Designing a minibinder against a universal stress protein

The target is a universal stress protein family member from Paenimyroides, possibly a single domain of it: MSAVKKVLIPTDFNVKSLNVLLEFLRRNPNDQFEVILAHGYDMSYSFRDLLFYSEYKILKKIQSEEFRESCKLIENTYQSKITKLKFSILTGSTKRYVKNYVEANNIDCIVCCNDYKMKFKSRDSFNLLPYLKATKVEIINIENTQNVVSELEHSEQLADIFLSSVEQ

The site spans two helical stretches and nearby loops, mixing aromatic, aliphatic and polar side chains. The starting binder is helical and 82 residues long: GIIEIAIEILEELIEFMEKGPFSRKERLEKAREILERVKESENLYNFVRHIYNLGLDIDDSEYEEGLRFLRRLLREGREEVS

Here is the predicted structure of the unmutated complex.
């Protein structure tokens, strides 16, 4: 079955969090993926916040320009492997919410790095990984992301992303 | 406007829940009916979708917590129009 796998990668929207994606793509050179970069955002559940919710405004608030540019570069560089790269905000901080999210979106696997320390720009952001680990979806842990820099020899721009993300 | 419609949706959901207790499946079926009615409005659709996830798609043992959540939202909505 040559179906495109849908993979979810938790992110703090820092460029360094993209190392997990790059290493995953390197380890799976013959596969195609739909990639969801997911972020937990425990917004106020006020009437106004729920009625006037805008994922775009939240993303613009918490993503740096450098992160967005890095994502565009990755998507362009790996266009034969990434059929779609998108962002998703998970606005519920319960195991049930996250379980329902992964089921509703037909997530095939979760790709993460257990040793990556999330660094959040907003107090409303939260780490999705504990909630994702409570689901029944396969989890692929990526370690040793430092080796990806040496494998990016054919793209100096991608190597620059890794060098920048290591110093964060 | 859209705030008044959201208030009416909350009133409908609260009235439904007060007739209960309804199972998780029954609560989710009710929410799906409302989602179909508001599918042309991005704001109302997201409003109901969030309510579905936060206050209806919960364990039956948390029924009163879901009802309290809806009642809080209704109070806040009514304050927006006063």
């Amino acid at each position: 079955m040559s179906a495109v796998k849908k993979v979810l990668i938790p992110t703090d929207f820092n460029v360094k969090s993209l190392n997990v994606l790059l290493e995953f793509l390197r380890r799976n050179p013959n596969d195609q993926f739909e990639v969801i970069l997911a972020h937990g955002y425990d917004m106020s559940y006020s009437f106004r916040d729920l009625l006037f919710y805008s994922e775009y405004k939240i993303l613009k608030k918490i993503q740096s320009e450098e992160f967005r540019e890095s994502c565009k570069l990755i998507e362009n560089t790996y266009q034969s492997k990434i059929t779609k790269l998108k962002f998703s905000i998970l606005t519920g901080s319960t195991k049930r919410y996250v379980k329902n999210y992964v089921e509703a979106n037909n997530i095939d696997c979760i790709v993460c790095c257990n040793d990556y320390k999330m660094k959040f720009k907003s107090r409303d952001s939260f780490n999705l990984l504990p909630y994702l680990k409570a689901t029944k979806v396969e989890i692929i842990n990526i370690e040793n992301t430092q080796n990806v820099v040496s494998e990016l020899e054919h793209s100096e721009q991608l190597a620059d992303i890794f060098l920048s993300s290591v110093e964060q | 406007g859209i705030i008044e419609i959201a208030i009416e949706i909350l009133e409908e959901l609260i009235e439904f829940m007060e007739k209960g207790p309804f199972s998780r499946k029954e609560r989710l079926e009710k929410a799906r009916e409302i989602l179909e009615r508001v599918k042309e409005s991005e704001n109302l659709y997201n409003f109901v979708r969030h309510i579905y996830n936060l206050g209806l798609d919960i364990d039956d043992s948390e029924y009163e917590e879901g009802l309290r959540f809806l009642r809080r939202l209704l109070r806040e909505g009514r304050e927006e129009v006063s």

Nothing here is measured in a laboratory: structures and outcomes alike are computed. Each step makes substitutions in the working design, the best binder so far.

Problem: Binder Phe47, in helix 3, rests against target Phe47, Leu50 and Leu51. The binder's Leu44, Leu54 and Asp59 respectively graze target Leu51, touch Tyr45 and pair with Arg96. What does Leu44Ile + Phe47Asp + Leu54Gln + Asp59Lys do?

Solution: Predicted binding weakens sharply, and the variant is dropped. No reliable pose emerges. Burying aspartate among hydrophobic residues is a plausible cause, though not an isolated one.

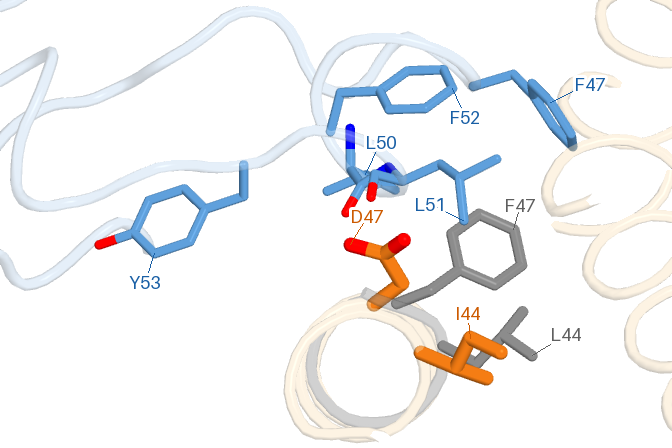
Phe47Asp and Leu44Ile overlaid on the earlier pose near target Phe47, Leu50 and Leu51, with old side chains gray, new ones orange and target residues blue. Only one of the repeated predictions is pictured each time, with dashes for its possible hydrogen bonds; some don't hold up in repeat predictions, and the text doesn't count them.

Problem: Binder Tyr52 has no steady partner, while Asn53 touches target Tyr97, Leu54 meets target Tyr45, and Glu80 contacts target Phe47 and Arg48. What follows from Tyr52Trp + Asn53Tyr + Leu54Ile + Glu80Tyr?

Solution: The modelled interface improves, and all four are kept. Binder Tyr53 spreads across target Tyr97, Asn100, Tyr101 and Ala104, while Tyr80 trades a salt bridge for packing against target Arg48 and Phe52. Ile54 keeps its partner and Trp52 finds none. Broader aromatic coverage may explain the gain.

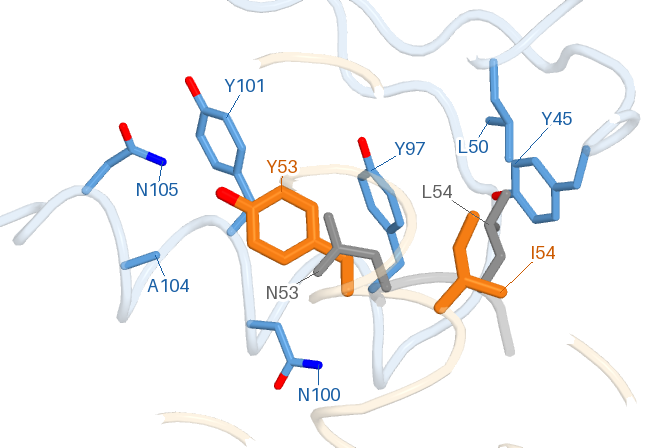
Asn53Tyr and Leu54Ile with target Tyr45, Tyr97, Asn100 and Tyr101.

Problem: Binder Leu10 leans on target Phe47, which Gly77 brushes; Leu44 grazes target Leu51, and Asp59 pairs with target Arg96. How does Leu10Glu + Leu44Phe + Asp59Glu + Gly77Asp fare?

Solution: It is predicted to weaken binding greatly and is discarded. The binder cannot be placed confidently, perhaps because carboxylates beside target Phe47 lose water without gaining a partner.

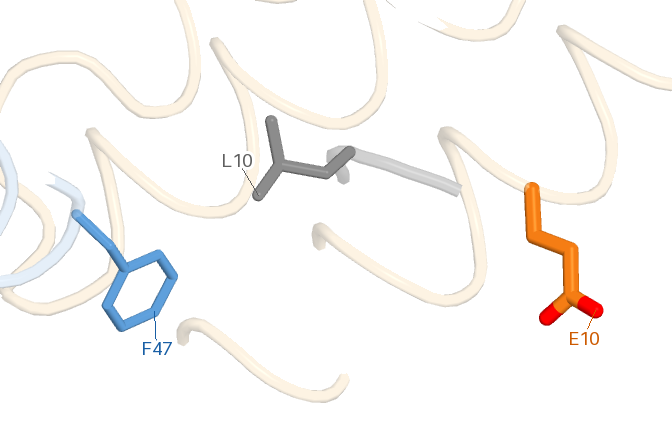
Leu10Glu overlaid on the earlier pose beside target Phe47.

Problem: In helix 1, binder Ile3 touches target Phe47 and Phe52, while loop residue Asp59 forms a salt bridge with target Arg96. What about Ile3Phe + Asp59Lys?

Solution: The modelled interface deteriorates, so neither stays. Phe3 additionally reaches target Leu51, but Lys59 puts positive charge beside target Arg96. That repulsion may outweigh the added packing.

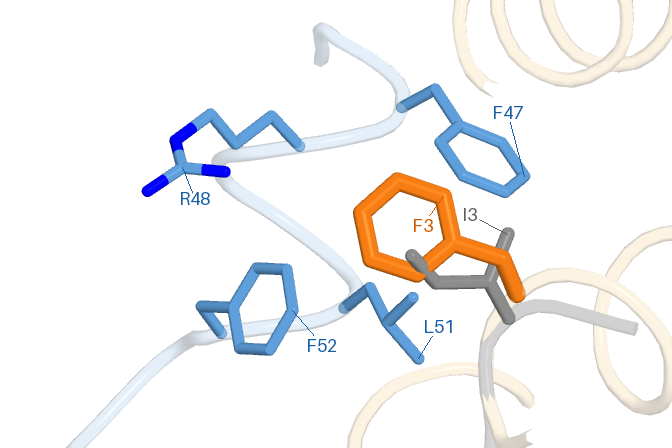
Ile3Phe with target Phe47, Leu51 and Phe52.

Problem: Binder Asn46 touches target Tyr53, and binder Phe47 sits on the hydrophobic patch around target Leu50. His50 nestles among target Met43, Leu50 and Tyr53 and hydrogen-bonds to Thr91; Asp57 bonds to target Asn100. What does Asn46Arg + Phe47Glu + His50Ile + Asp57Ile do?

Solution: Predicted binding falls steeply, and the set is rejected. No dependable pose remains. Charging binder position 47 again while removing hydrogen-bonding groups probably contributes.

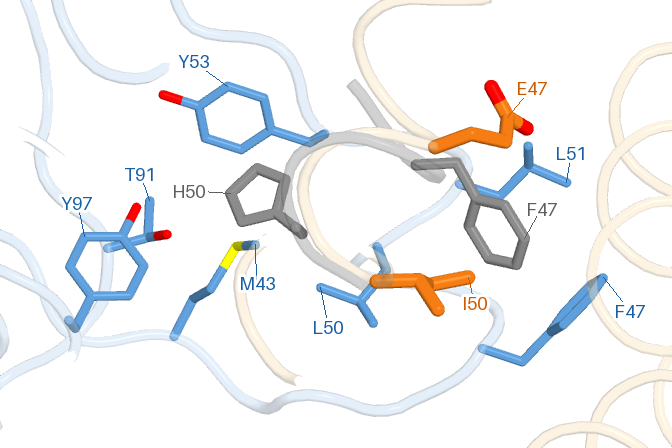
His50Ile and Phe47Glu overlaid on the earlier pose near target Met43, Phe47, Leu50 and Thr91.

Problem: Binder Glu42 has no steady contact, Arg49 skims target Tyr53 and Tyr97, and Gly77 brushes target Phe47. What comes of Glu42Asn + Arg49Phe + Gly77Ala?

Solution: The modelled interface deteriorates greatly, and the working design stands. Phe49 meets target Tyr97 and Ala77 meets target Phe47, but binder Ile7 and Asn46 lose packing, and Asp57 loses a backbone hydrogen bond. The combination may seat poorly in this binder.

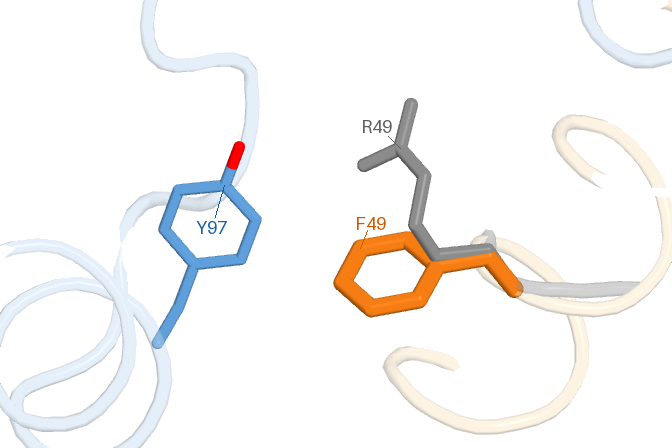
Arg49Phe beside target Tyr97, with the old binder overlaid on the new pose.

Problem: Binder Tyr53 covers target Tyr97, Asn100, Tyr101 and Ala104, loop residue Ser61 lacks a partner, and Gly77 still brushes target Phe47. How does Tyr53Lys + Ser61Asp + Gly77Ala fare?

Solution: It is predicted to weaken binding and is dropped. Ala77 touches target Phe47, but Lys53 and Asp61 hold nothing steadily. Losing the ring's broad surface is the likeliest cost.

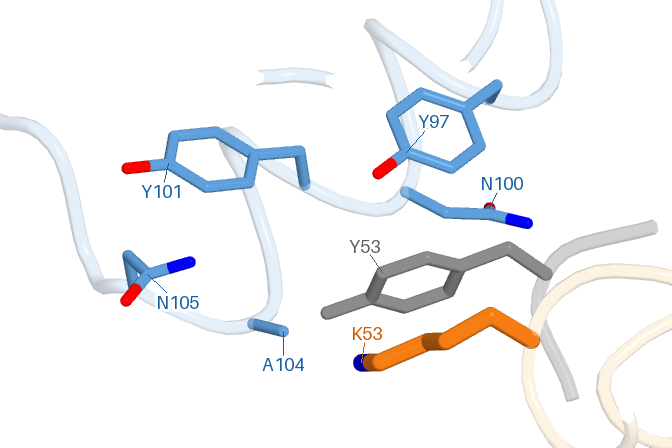
Tyr53Lys with target Tyr97, Asn100, Tyr101 and Ala104.

Problem: Binder Ala6 touches target Phe47 and Leu51, Gly55 has no partner, and Gly77 lies just within reach of target Phe47. What does Ala6Lys + Gly55Ala + Gly77Ala do?

Solution: Predicted binding strengthens, and all three carry forward. The pose shifts: Lys6 hydrogen-bonds to the backbone of target Leu51, Ala77 packs against that leucine, and binder Tyr45 bonds to target Asn105. Helix 1 loses packing against target Phe47. The new bonds may help, as may alanine's preference for helices.

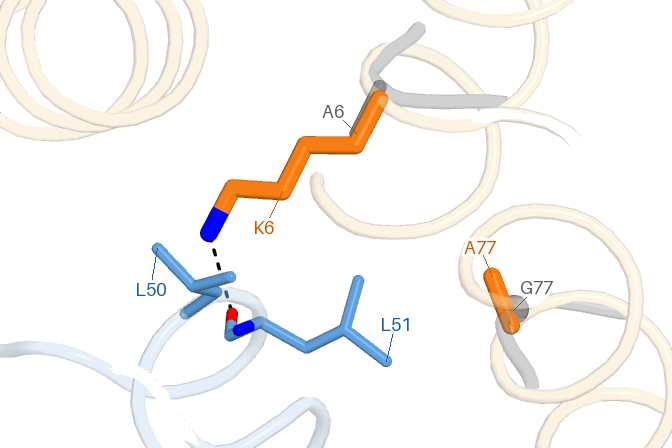
Ala6Lys and Gly77Ala near target Leu50 and Leu51, with the old binder overlaid on the new pose.

Problem: Binder Trp52 now touches target Asn100, and Leu73, in helix 4, lies against target Phe47 and Leu51. What about Trp52Tyr + Leu73His?

Solution: A large loss in predicted binding rules the pair out. No trustworthy pose results. Polar histidine may suit the hydrophobic patch poorly, though the smaller ring at 52 could also matter.

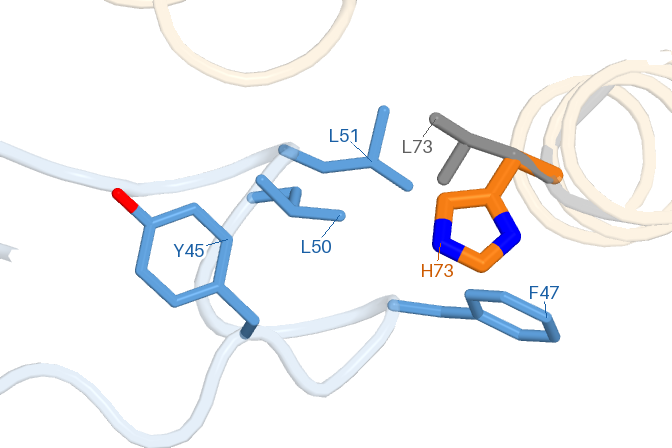
Leu73His overlaid on the earlier pose near target Phe47, Leu50 and Leu51.

Problem: Binder Glu42 now sits near target Glu55, while Arg49 bonds to target Asn100 and also touches Tyr101 and Ala104. What follows from Glu42Asn + Arg49Phe?

Solution: The modelled interface improves, and both are kept. Asn42 replaces repulsion with a hydrogen bond to target Glu55, and Phe49 covers target Tyr97, Asn100, Tyr101 and Ala104. Both belonged to a losing set earlier, so the shifted pose probably supplies better partners.

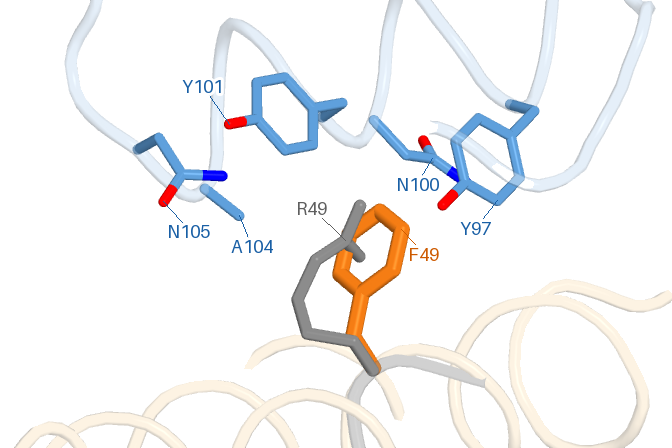
Arg49Phe with target Tyr97, Asn100, Tyr101 and Ala104.

Problem: Binder Leu28, in helix 2, makes no steady target contact. What does Leu28Glu do?

Solution: It is predicted to strengthen binding and joins the working design. Binder Asn42 gains packing against target Glu55, yet Glu28 approaches target Glu103 and binder Arg24 approaches target Arg96. These like-charge pairings do not explain the gain.

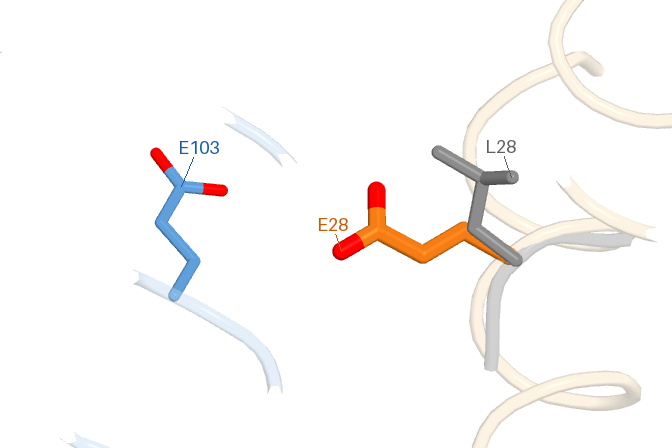
Leu28Glu with target Glu103.

Problem: Binder His50 sits among target Met43, Tyr45, Leu50 and Tyr53, hydrogen-bonded to Thr91. How does His50Trp fare?

Solution: The modelled interface deteriorates severely, so histidine stays. Tryptophan keeps the same partners, but binder Asn42, Asn46 and Ile51 lose packing while Ile3 and Ile54 gain some. The larger ring may unseat helix 3.

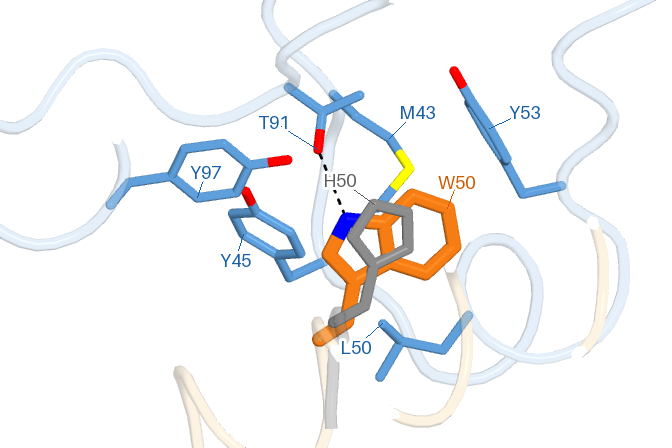
His50Trp with target Met43, Tyr45, Leu50, Tyr53 and Thr91.

Problem: Binder Arg24 lies near target Arg96, Arg32 skims target Glu103 and Ala104, and Ile54 touches target Tyr45. What comes of Arg24Glu + Arg32Tyr + Ile54Ala?

Solution: Predicted binding weakens greatly, and none is kept. Glu24 forms a salt bridge with target Arg96 and Tyr32 meets target Ala104, but Ala54 loses contact, and binder Phe47 and Ile51 shed packing. The hydrophobic losses seem to outweigh the new charge pair.

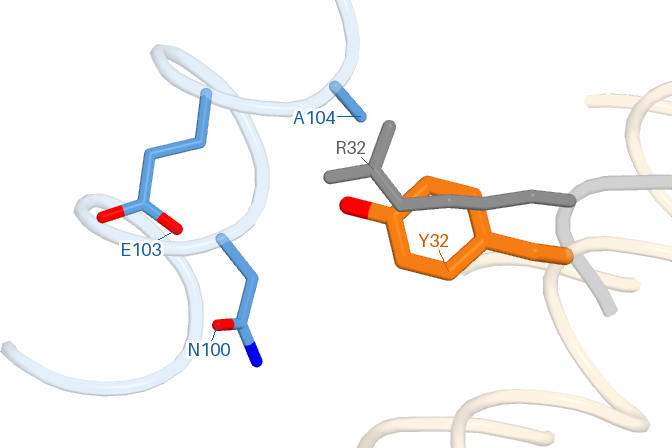
Arg32Tyr with target Asn100, Glu103 and Ala104.

Problem: Binder Arg24 still faces target Arg96, while Leu73 and Glu76 both touch target Phe47 and Leu51. What about Arg24Met + Leu73Met + Glu76His?

Solution: The modelled interface deteriorates, leaving the working design unchanged. Met24 removes the repulsion and Met73 adds target Leu50, but His76 misses target Leu51. Packing lost at binder His50, Ile51 and Asp57 may outweigh gains elsewhere.

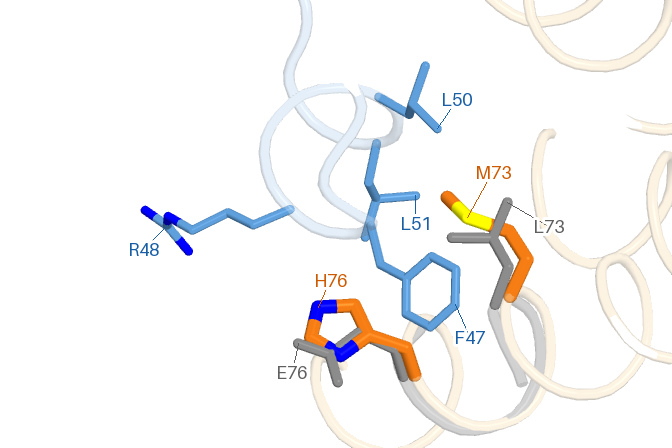
Leu73Met and Glu76His with target Phe47, Leu50 and Leu51.

Problem: Binder Asn42 bonds to target Glu55, His50 to target Thr91, and Tyr53 now to target Thr94 and Arg96 while touching Tyr45 and Tyr97. Binder Arg72 rests on target Phe47. What does Asn42Glu + His50Ile + Tyr53Asn + Arg72Glu do?

Solution: It is predicted to weaken binding and is set aside. Those hydrogen bonds disappear and Glu42 faces the like charge of target Glu55, although Asn53 bonds to target Asn100 and Glu72 keeps its partner. The losses probably add up.

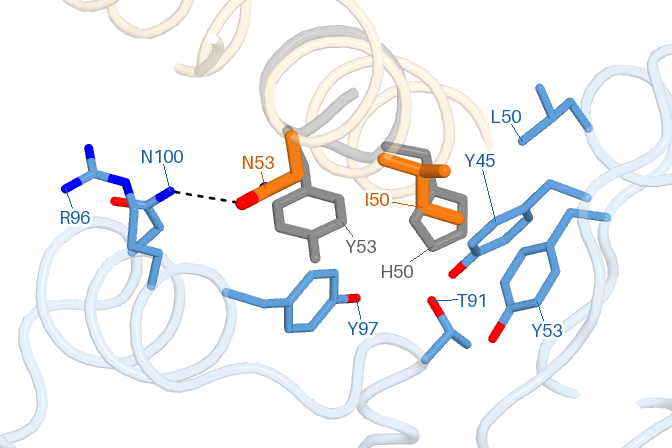
His50Ile and Tyr53Asn with target Tyr45, Thr91, Arg96, Tyr97 and Asn100.

The best design is the one completed by Leu28Glu, with predicted binding far stronger than at the start. It carries Ala6Lys + Leu28Glu + Glu42Asn + Arg49Phe + Tyr52Trp + Asn53Tyr + Leu54Ile + Gly55Ala + Gly77Ala + Glu80Tyr, and its interface is modelled with confidence: GIIEIKIEILEELIEFMEKGPFSRKEREEKAREILERVKESNNLYNFVFHIWYIALDIDDSEYEEGLRFLRRLLREAREYVS

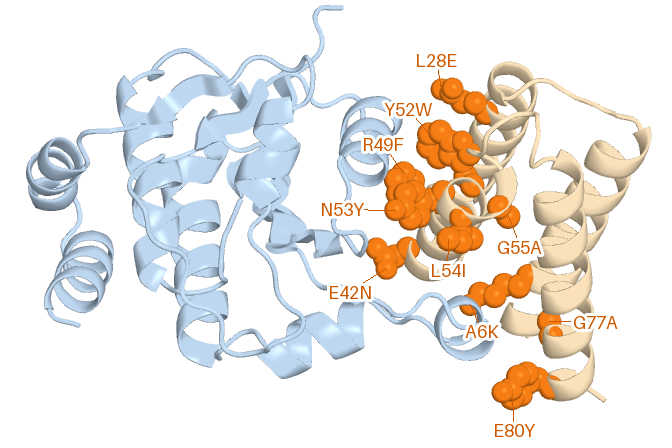
The final complex, target pale blue and binder pale orange, with side chains that differ from the start as orange spheres.

The predictions favor an interface carried by binder helices 3 and 4. The target's patch of Phe47, Leu50, Leu51 and Phe52 takes hydrophobic cover from binder Phe47, Ile51, Phe69, Leu73, Ala77 and Tyr80. The target helix from Arg96 to Ala104 suits aromatics at binder positions 49, 52 and 53, and target Tyr45 suits a sizeable aliphatic residue at 54. Histidine at 50 combines a compact ring with a hydrogen bond to target Thr91. Around these, binder Lys6, Asn42 and Asp57 provide polar partners for the target's Leu51 backbone, Glu55, and Arg96 with Asn100, respectively.

The predictions clearly disfavor tryptophan at binder position 50. Less certainly, since these substitutions came in groups, they disfavor acids at binder position 47, histidine at 73, loss of the ring at 53 and shrinking 54. Removing a like-charge pair is no guarantee of improvement when packing is lost, and a substitution's value can change with the pose.